# Reading an antibody interface on cysteine-rich intestinal protein 1

The surface covered on cysteine-rich intestinal protein 1 consisted mostly of loops near its amino terminus, together with short stretches of strand and helix. It mixed exposed aromatic side chains with acidic and basic ones. The binder was an antibody Fv, and residues are numbered sequentially along each chain shown.

Target: MPKCPNCQKEVYFAEKVTSLGKDWHRPCLKCAKCSKTLSSGAHAEHGGKPYCHNPCYSALFGPGGFGRGGSESHKY

Starting design: VH: EVQLQQSGTVLARPGTSVKMSCKASGYTFTDYFIHWVKQRPGQGLEWIGSIDPDNGDTNYKQKFKGKAKLTAVTSASTAYMEVNSLTNEDSAVYYCTRLSPAFGEAYWGQGTLVTVSA VL: DIQMTQTTSSLSASLGDRVTIGCRASQDLYHVLNWYQQKPDGAVRLLIYYASNLASGVPSRFSGSGSGTHFSLTISNLEQEDIGTYFCHQAFTSPVTFGSGTKLEIK

Computed backbone of the complex, before any changes:
């Protein structure tokens, strides 16, 4: 059974949303930086992780962004 | 605490429609699906469908496609279900529920009684 | 659709008893089976999730077991507040389905 990338628990029909080719629990598909809940296909991606387009993706990885570009070590 | 408050009892005539509400509080409304469940008198529970309040995406049990319509208004933290072309078979209590069994949680509204009389 | 069968539609027991309610699924659910209690006033709460895990705020006298297609809910030391109807539930695949229910009465 596929496991949710956020919590590592199995995901079943009643709680499932699919994004980035993986299955997530609805509340687990959220921005890796700010924890904002995201809609499938309506968010950014970097290094296999989901982000809201604004402000998080733009701030971290846009032209004026900073950090290591999708590295887990930048999430505090 | 998480609460789902449903709208009141409806007495309706056959062939009409009813729209009932489910107001959520105590959590971020867009974080969880809302499911709807029908229970006819003296009978078990029957799943109608679900809605993702974040984007309005729905899933329906086949028999309820075109019969029930699920919507949500995020600014009001409220999910709605409309049941059309009412018949006696639609007389039931309808529950909204936030089903989160992966996290050991489920929250149910108090139910909306719909009575369709000819 | 996955059919959920509870062959016992009602049972009657005494305070302090241990009762067991069964549920059979028409397909392998692995461990993905939940139990709900519906009180006489219609209020519904989750008791057991994923076959054997106790839901938040539920007394430890409730327990669940089983896997695959055969599951059971056990209530030990039966109390007056345990009156109600017990439903098994699968949300493993679409459509979500419930068992027909087992009504528990206390004498």
């Amino acid at each position: 059974m596929p496991k949710c990338p956020n919590c590592q628990k199995e995901v079943y029909f009643a709680e499932k949303v699919t994004s980035l080719g993986k299955d997530w629990h609805r509340p687990c598909l959220k921005c890796a930086k700010c924890s904002k809940t995201l809609s499938s296909g309506a968010h950014a991606e970097h290094g296999g992780k989901p982000y809201c387009h604004n402000p998080c993706y733009s701030a971290l990885f846009g032209p004026g962004g900073f950090g290591r570009g999708g590295s887990e070590s930048h999430k505090y | 605490e998480v609460q789902l408050q449903q709208s009141g009892t409806v007495l309706a005539r056959p062939g009409t429609s009813v729209k009932m509400s489910c107001k959520a509080s105590g959590y971020t409304f867009t974080d969880y699906f809302i499911h709807w469940v029908k229970q006819r008198p003296g009978q078990g529970l029957e799943w109608i469908g679900s809605i993702d309040p974040d984007n309005g995406d729905t899933n329906y049990k086949q028999k309820f496609k075109g019969k029930a319509k699920l919507t949500a208004v995020t600014s009001a933290s409220t999910a709605y279900m409309e049941v059309n072309s009412l018949t006696n078979e639609d007389s039931a209590v309808y529950y909204c529920t936030r089903l989160s069994p992966a996290f050991g949680e489920a929250y149910w509204g108090q139910g909306t009684l719909v009575t369709v009389s000819a | 659709d996955i059919q959920m069968t509870q062959t016992t539609s009602s049972l009657s027991a005494s305070l302090g008893d241990r009762v067991t309610i069964g549920c059979r699924a028409s397909q392998d659910l692995y461990h993905v089976l939940n139990w709900y209690q519906q009180k006489p006033d219609g209020a519904v709460r989750l008791l057991i999730y994923y076959a054997s895990n106790l839901a938040s705020g539920v007394p430890s006298r409730f327990s669940g077991s089983g896997s695959g297609t055969h599951f059971s809910l056990t209530i030990s030391n039966l109390e007056q507040e345990d009156i109600g109807t017990y439903f098994c539930h699968q949300a493993f695949t679409s459509p979500v389905t419930f068992g027909s229910g087992t009504k528990l009465e206390i004498k």

All structures, and all judgments of whether a change strengthened, weakened or preserved binding, came from computation rather than measurement. Each variant was made from the running best and compared with it.

## CDR-L1 and the loop at target Tyr12

The first variant changed light-chain valine 32 to tyrosine, replacing a side chain that rested against target Tyr12. Predicted binding was about the same, so valine stayed. The larger ring also reached target Met1 and Glu10, but CDR-H3 lost some contacts and gained others, perhaps leaving no net benefit.

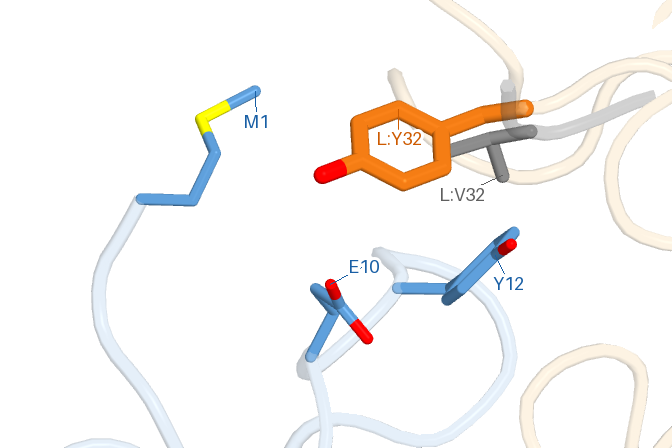
Light-chain valine 32 to tyrosine beside target Met1, Glu10 and Tyr12, with the old side chain gray, the new one orange and target residues blue. Only one of the repeated predictions is pictured each time, with dashes for its possible hydrogen bonds; the text goes by what most predictions agree on, which may be fewer bonds.

Changing light-chain tyrosine 30 to arginine replaced a residue with no consistent target contact. The variant was predicted to outperform the starting design and became the running best. Arginine formed a salt bridge with target Glu10 and a hydrogen bond to Tyr12, while light-chain His31 lost its bond to Glu10. Heavy-chain Asp31 also gained a salt bridge with target Lys30. Pairing a previously idle position with an acidic partner probably explained the gain.

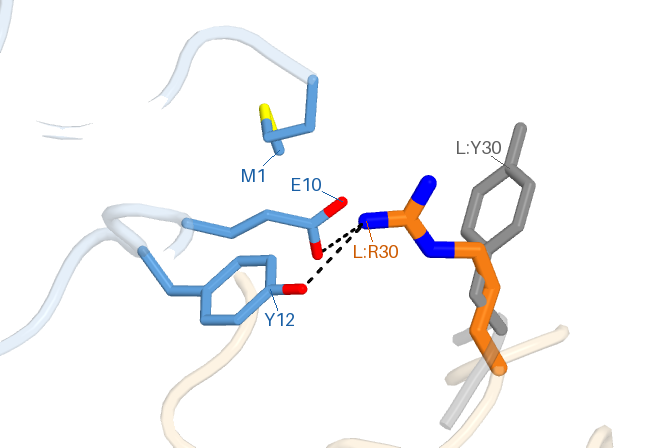
Light-chain tyrosine 30 to arginine, with target Met1, Glu10 and Tyr12.

## The loops around target Glu15 and Thr37

In CDR-H3, heavy-chain alanine 102 to proline altered a residue whose backbone hydrogen-bonded to target Glu15. In the model this looked like a step backward, and it was dropped. Proline bonded to target Lys9 through its backbone and lay against His25 and Pro27, but the Glu15 bond disappeared. Proline has no amide hydrogen to donate, which was the likely cause.

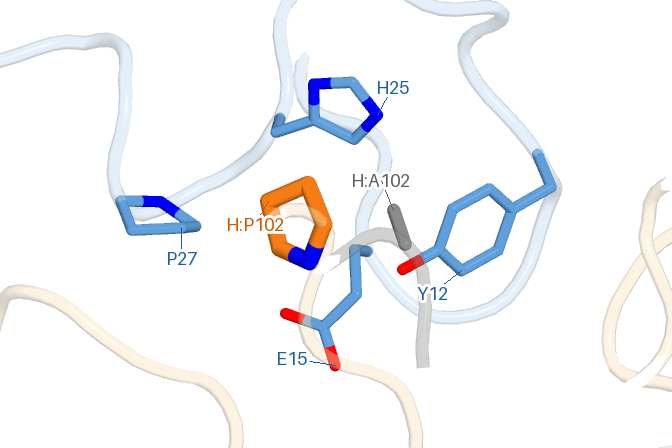
Heavy-chain alanine 102 to proline, with target Tyr12, Glu15, His25 and Pro27.

Heavy-chain aspartate 31 to lysine reversed the charge of a CDR-H1 residue that paired with target Lys30 and hydrogen-bonded to Thr37. Binding was predicted to be weaker, so aspartate remained. Lysine merely leaned on Thr37, and the loss of both polar interactions plausibly accounted for the decline.

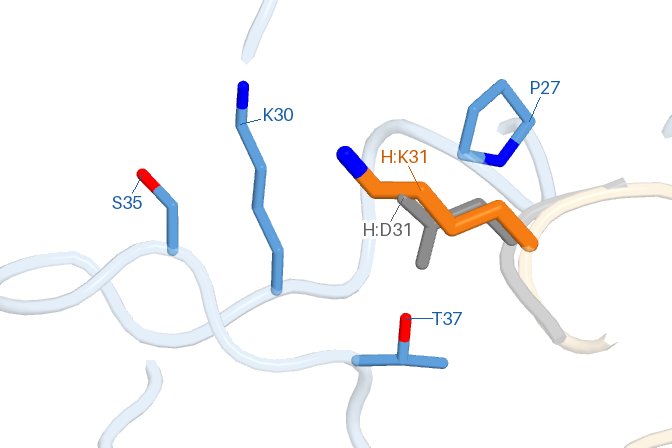
Heavy-chain aspartate 31 to lysine, with target Pro27, Lys30, Ser35 and Thr37.

Light-chain tyrosine 50 to arginine removed a CDR-L2 ring that sat against target Tyr12. The variant was computed to perform like the running best and was not kept. Arginine only grazed Tyr12, but heavy-chain Ala102 now touched that residue, possibly compensating.

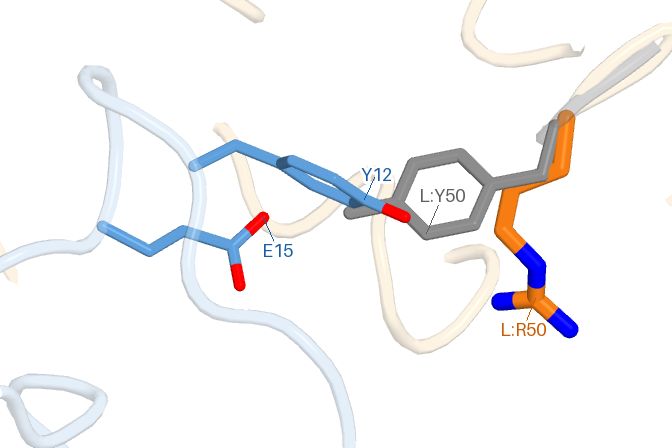
Light-chain tyrosine 50 to arginine, with target Tyr12 and Glu15.

Heavy-chain leucine 99 to phenylalanine enlarged a CDR-H3 side chain that scarcely reached target Glu15. The prediction was essentially a draw, and leucine stayed. The ring met target Ala14, but this added contact with a small residue apparently contributed little.

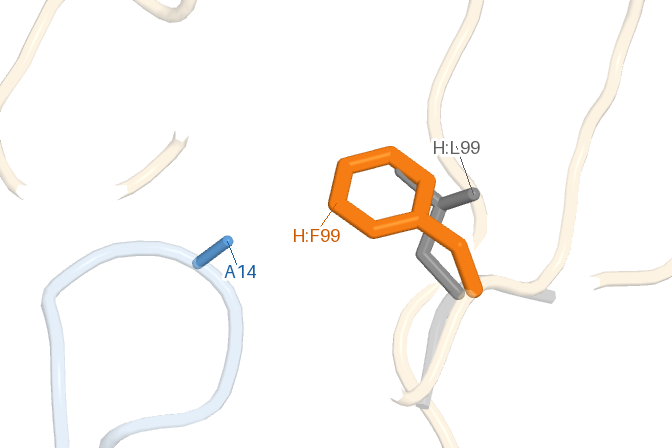
Heavy-chain leucine 99 to phenylalanine, with target Ala14.

Next door, heavy-chain serine 100 to lysine replaced another residue in marginal contact with target Glu15. Predicted binding was far weaker, and the change was discarded. Lysine pressed against Glu15 and Pro27 without forming a salt bridge, while heavy-chain Phe103 lost target Cys28 and light-chain Tyr50 lost target Tyr12. The long side chain may have crowded the loop, although the contacts did not fully explain so large a decline.

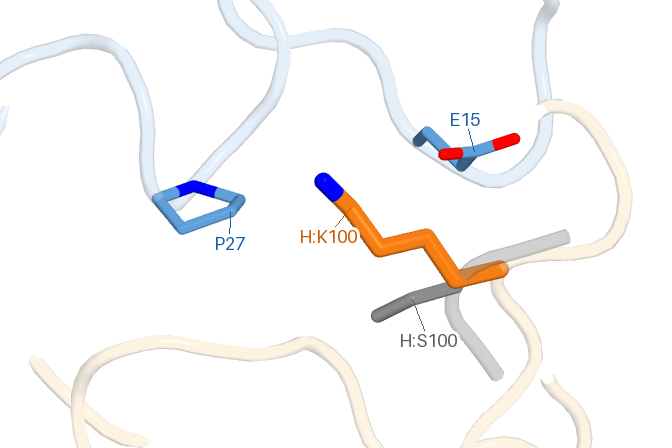
Heavy-chain serine 100 to lysine, with target Glu15 and Pro27.

## CDR-H1 and CDR-H2 around target Arg26

Heavy-chain aspartate 52 to arginine replaced the CDR-H2 residue that formed a salt bridge with target Arg26. The variant was predicted to fall far short of the running best and was set aside. It could not be placed reliably on the target, so its contacts were unknown. Losing the charge pair was a likely cause, perhaps compounded by bulk and repulsion.

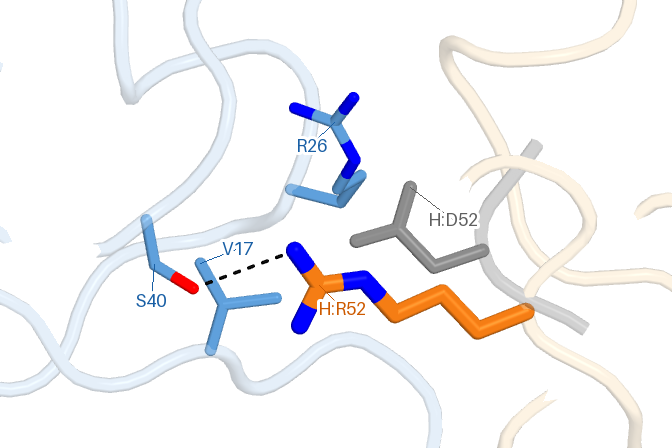
Heavy-chain aspartate 52 to arginine, with target Val17, Arg26 and Ser40.

Heavy-chain aspartate 31 to valine put a hydrophobic group at the position that bonded to target Lys30 and Thr37. The model showed a large step backward, and aspartate was again retained. Valine touched target Pro27 and Thr37 but made neither polar interaction, and heavy-chain Thr30 and Asp54 lost their contacts with Thr37. Since lysine had also fared poorly, the common problem seemed to be the missing carboxylate, with valine additionally disturbing its neighbors.

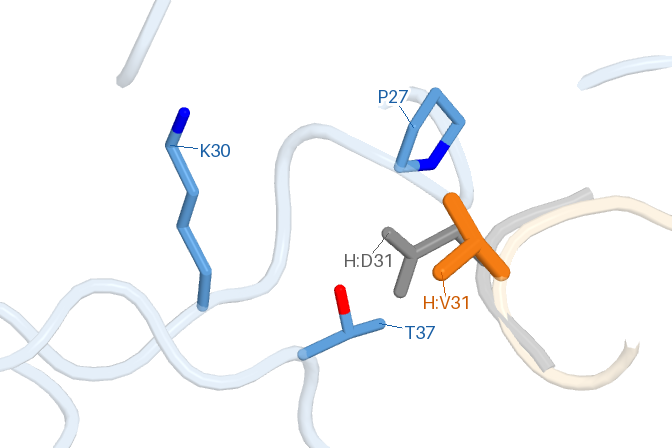
Heavy-chain aspartate 31 to valine, with target Pro27, Lys30 and Thr37.

Heavy-chain phenylalanine 33 to valine shortened a CDR-H1 side chain that spanned target Ala14, Glu15, Lys16 and Arg26. Binding was expected to be much weaker, so phenylalanine stayed. Valine reached only Arg26, suggesting that hydrophobicity could not substitute for the breadth of the ring.

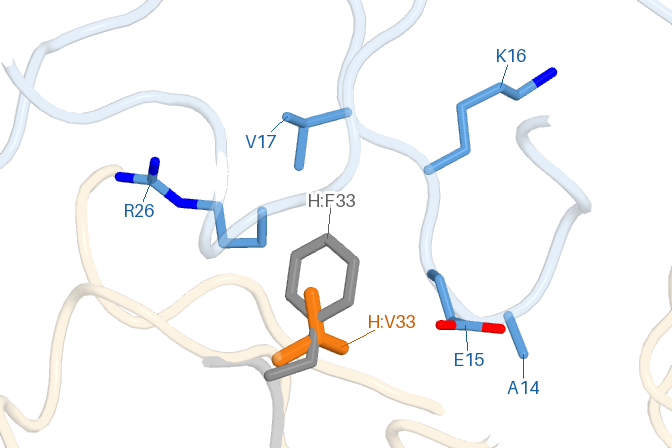
Heavy-chain phenylalanine 33 to valine, with target Ala14, Glu15, Lys16, Val17 and Arg26.

## The heavy-chain loops from target Glu15 to Thr37

Heavy-chain proline 101 to leucine changed a CDR-H3 residue that rested on target Glu15. The variant was predicted to outperform the running best and took its place, carrying light-chain Arg30 forward. The leucine backbone hydrogen-bonded to Glu15, and heavy-chain Ala102 regained target His25, although heavy-chain Phe103 lost target Cys28. The benefit probably came from freeing a backbone amide, mirroring the effect of proline at position 102.

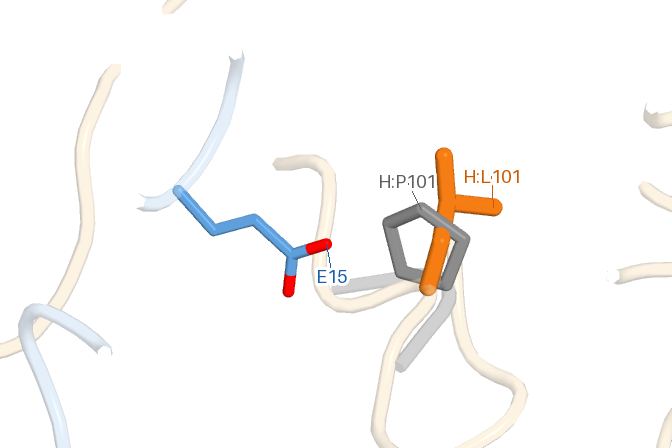
Heavy-chain proline 101 to leucine, with target Glu15.

Heavy-chain phenylalanine 33 to serine exchanged the ring lying across target Ala14 to Lys16 and Arg26 for a small polar group. This looked like a major setback in the prediction and was not adopted. No dependable binding arrangement emerged. Like valine, serine was presumably too small to cover this surface.

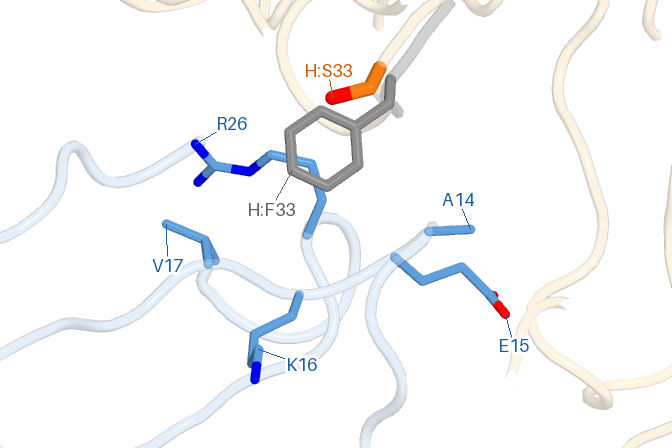
Heavy-chain phenylalanine 33 to serine, laid onto the earlier design's pose, with target Ala14, Glu15, Lys16, Val17 and Arg26.

Heavy-chain aspartate 52 to tyrosine replaced the partner of target Arg26 with a neutral aromatic residue. Predicted binding was far weaker, and aspartate remained. The position of the Fv was again uncertain. Repulsion could not explain this case, so the lost salt bridge or added bulk better fitted both substitutions.

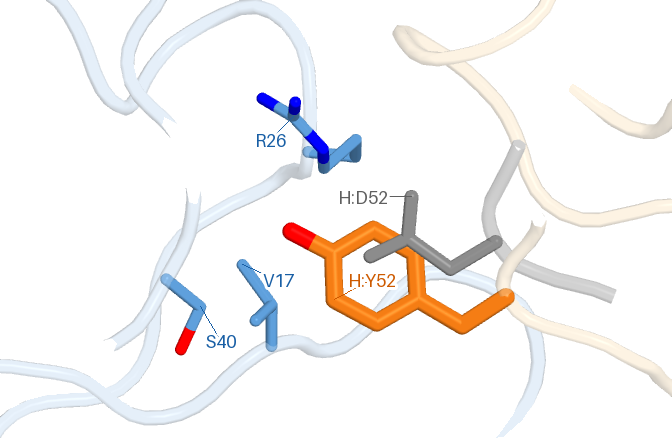
Heavy-chain aspartate 52 to tyrosine, with target Val17, Arg26 and Ser40.

Heavy-chain threonine 30 to serine removed a methyl group from a CDR-H1 residue that touched and hydrogen-bonded to target Thr37. The variant was modelled as performing like the running best, which stood. Serine preserved both interactions, implying that the methyl group was dispensable.

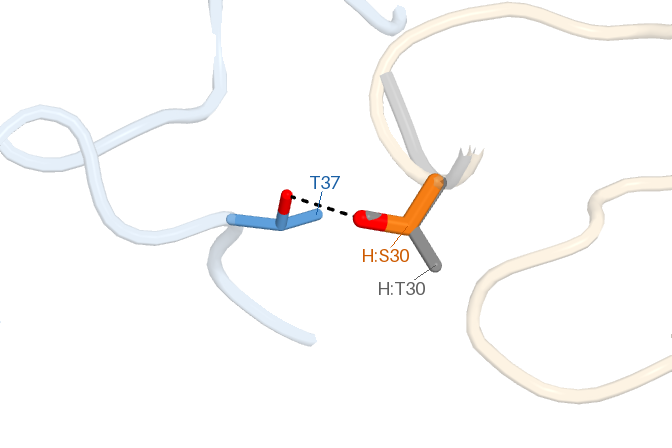
Heavy-chain threonine 30 to serine, with target Thr37.

Heavy-chain alanine 102 to serine added a hydroxyl to a residue that touched target His25 and bonded through its backbone to Lys9 and Glu15. The computed result was about even, so alanine stayed. Serine kept the backbone bond to Glu15 and added hydrogen bonds to Glu15 and His25, but lost the one to Lys9. These gains and losses may have cancelled.

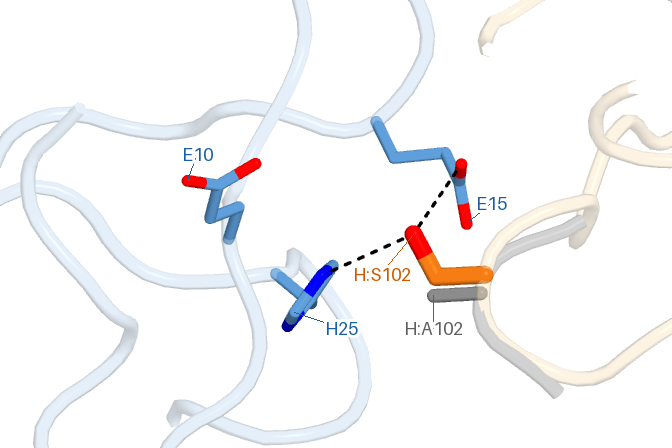
Heavy-chain alanine 102 to serine, with target Glu10, Glu15 and His25.

## The interface as a whole

The best design combined light-chain tyrosine 30 to arginine with heavy-chain proline 101 to leucine. It was predicted to bind far better than the starting design, with moderate confidence in the modelled interface.

Final design: VH: EVQLQQSGTVLARPGTSVKMSCKASGYTFTDYFIHWVKQRPGQGLEWIGSIDPDNGDTNYKQKFKGKAKLTAVTSASTAYMEVNSLTNEDSAVYYCTRLSLAFGEAYWGQGTLVTVSA VL: DIQMTQTTSSLSASLGDRVTIGCRASQDLRHVLNWYQQKPDGAVRLLIYYASNLASGVPSRFSGSGSGTHFSLTISNLEQEDIGTYFCHQAFTSPVTFGSGTKLEIK

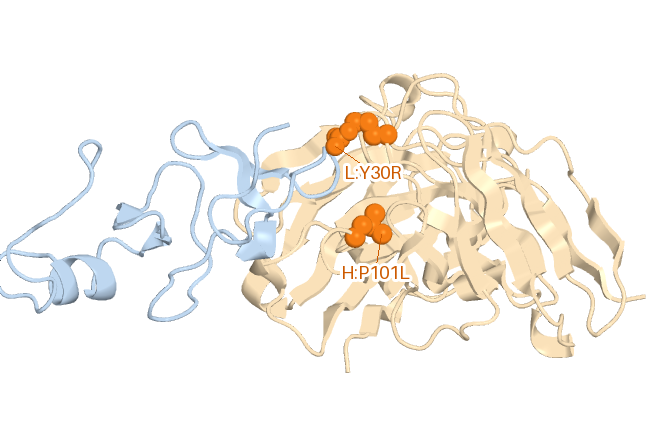
The final complex, with the target pale blue, the binder pale orange and side chains differing from the start as orange spheres.

The predictions favored complementary charges: arginine at light-chain 30 for target Glu10, and aspartate at heavy-chain 52 for target Arg26. Aspartate was also preferred at heavy-chain 31, where the final model retained the hydrogen bond to target Thr37 but not the salt bridge to Lys30. Heavy-chain 33 called for a broad ring, and heavy-chain 101 and 102 for backbones able to donate hydrogen bonds to target Glu15. Target Phe13 remained enclosed by heavy-chain Trp47 and Asn59 and light-chain Ser94 and Val96, none of which was varied.

The predictions weighed against proline at heavy-chain 101 or 102, lysine at heavy-chain 100, small residues at heavy-chain 33, and loss of the carboxylate at heavy-chain 31 or 52. Extra aromatic bulk at light-chain 32 or heavy-chain 99 added contacts without any expected gain in binding.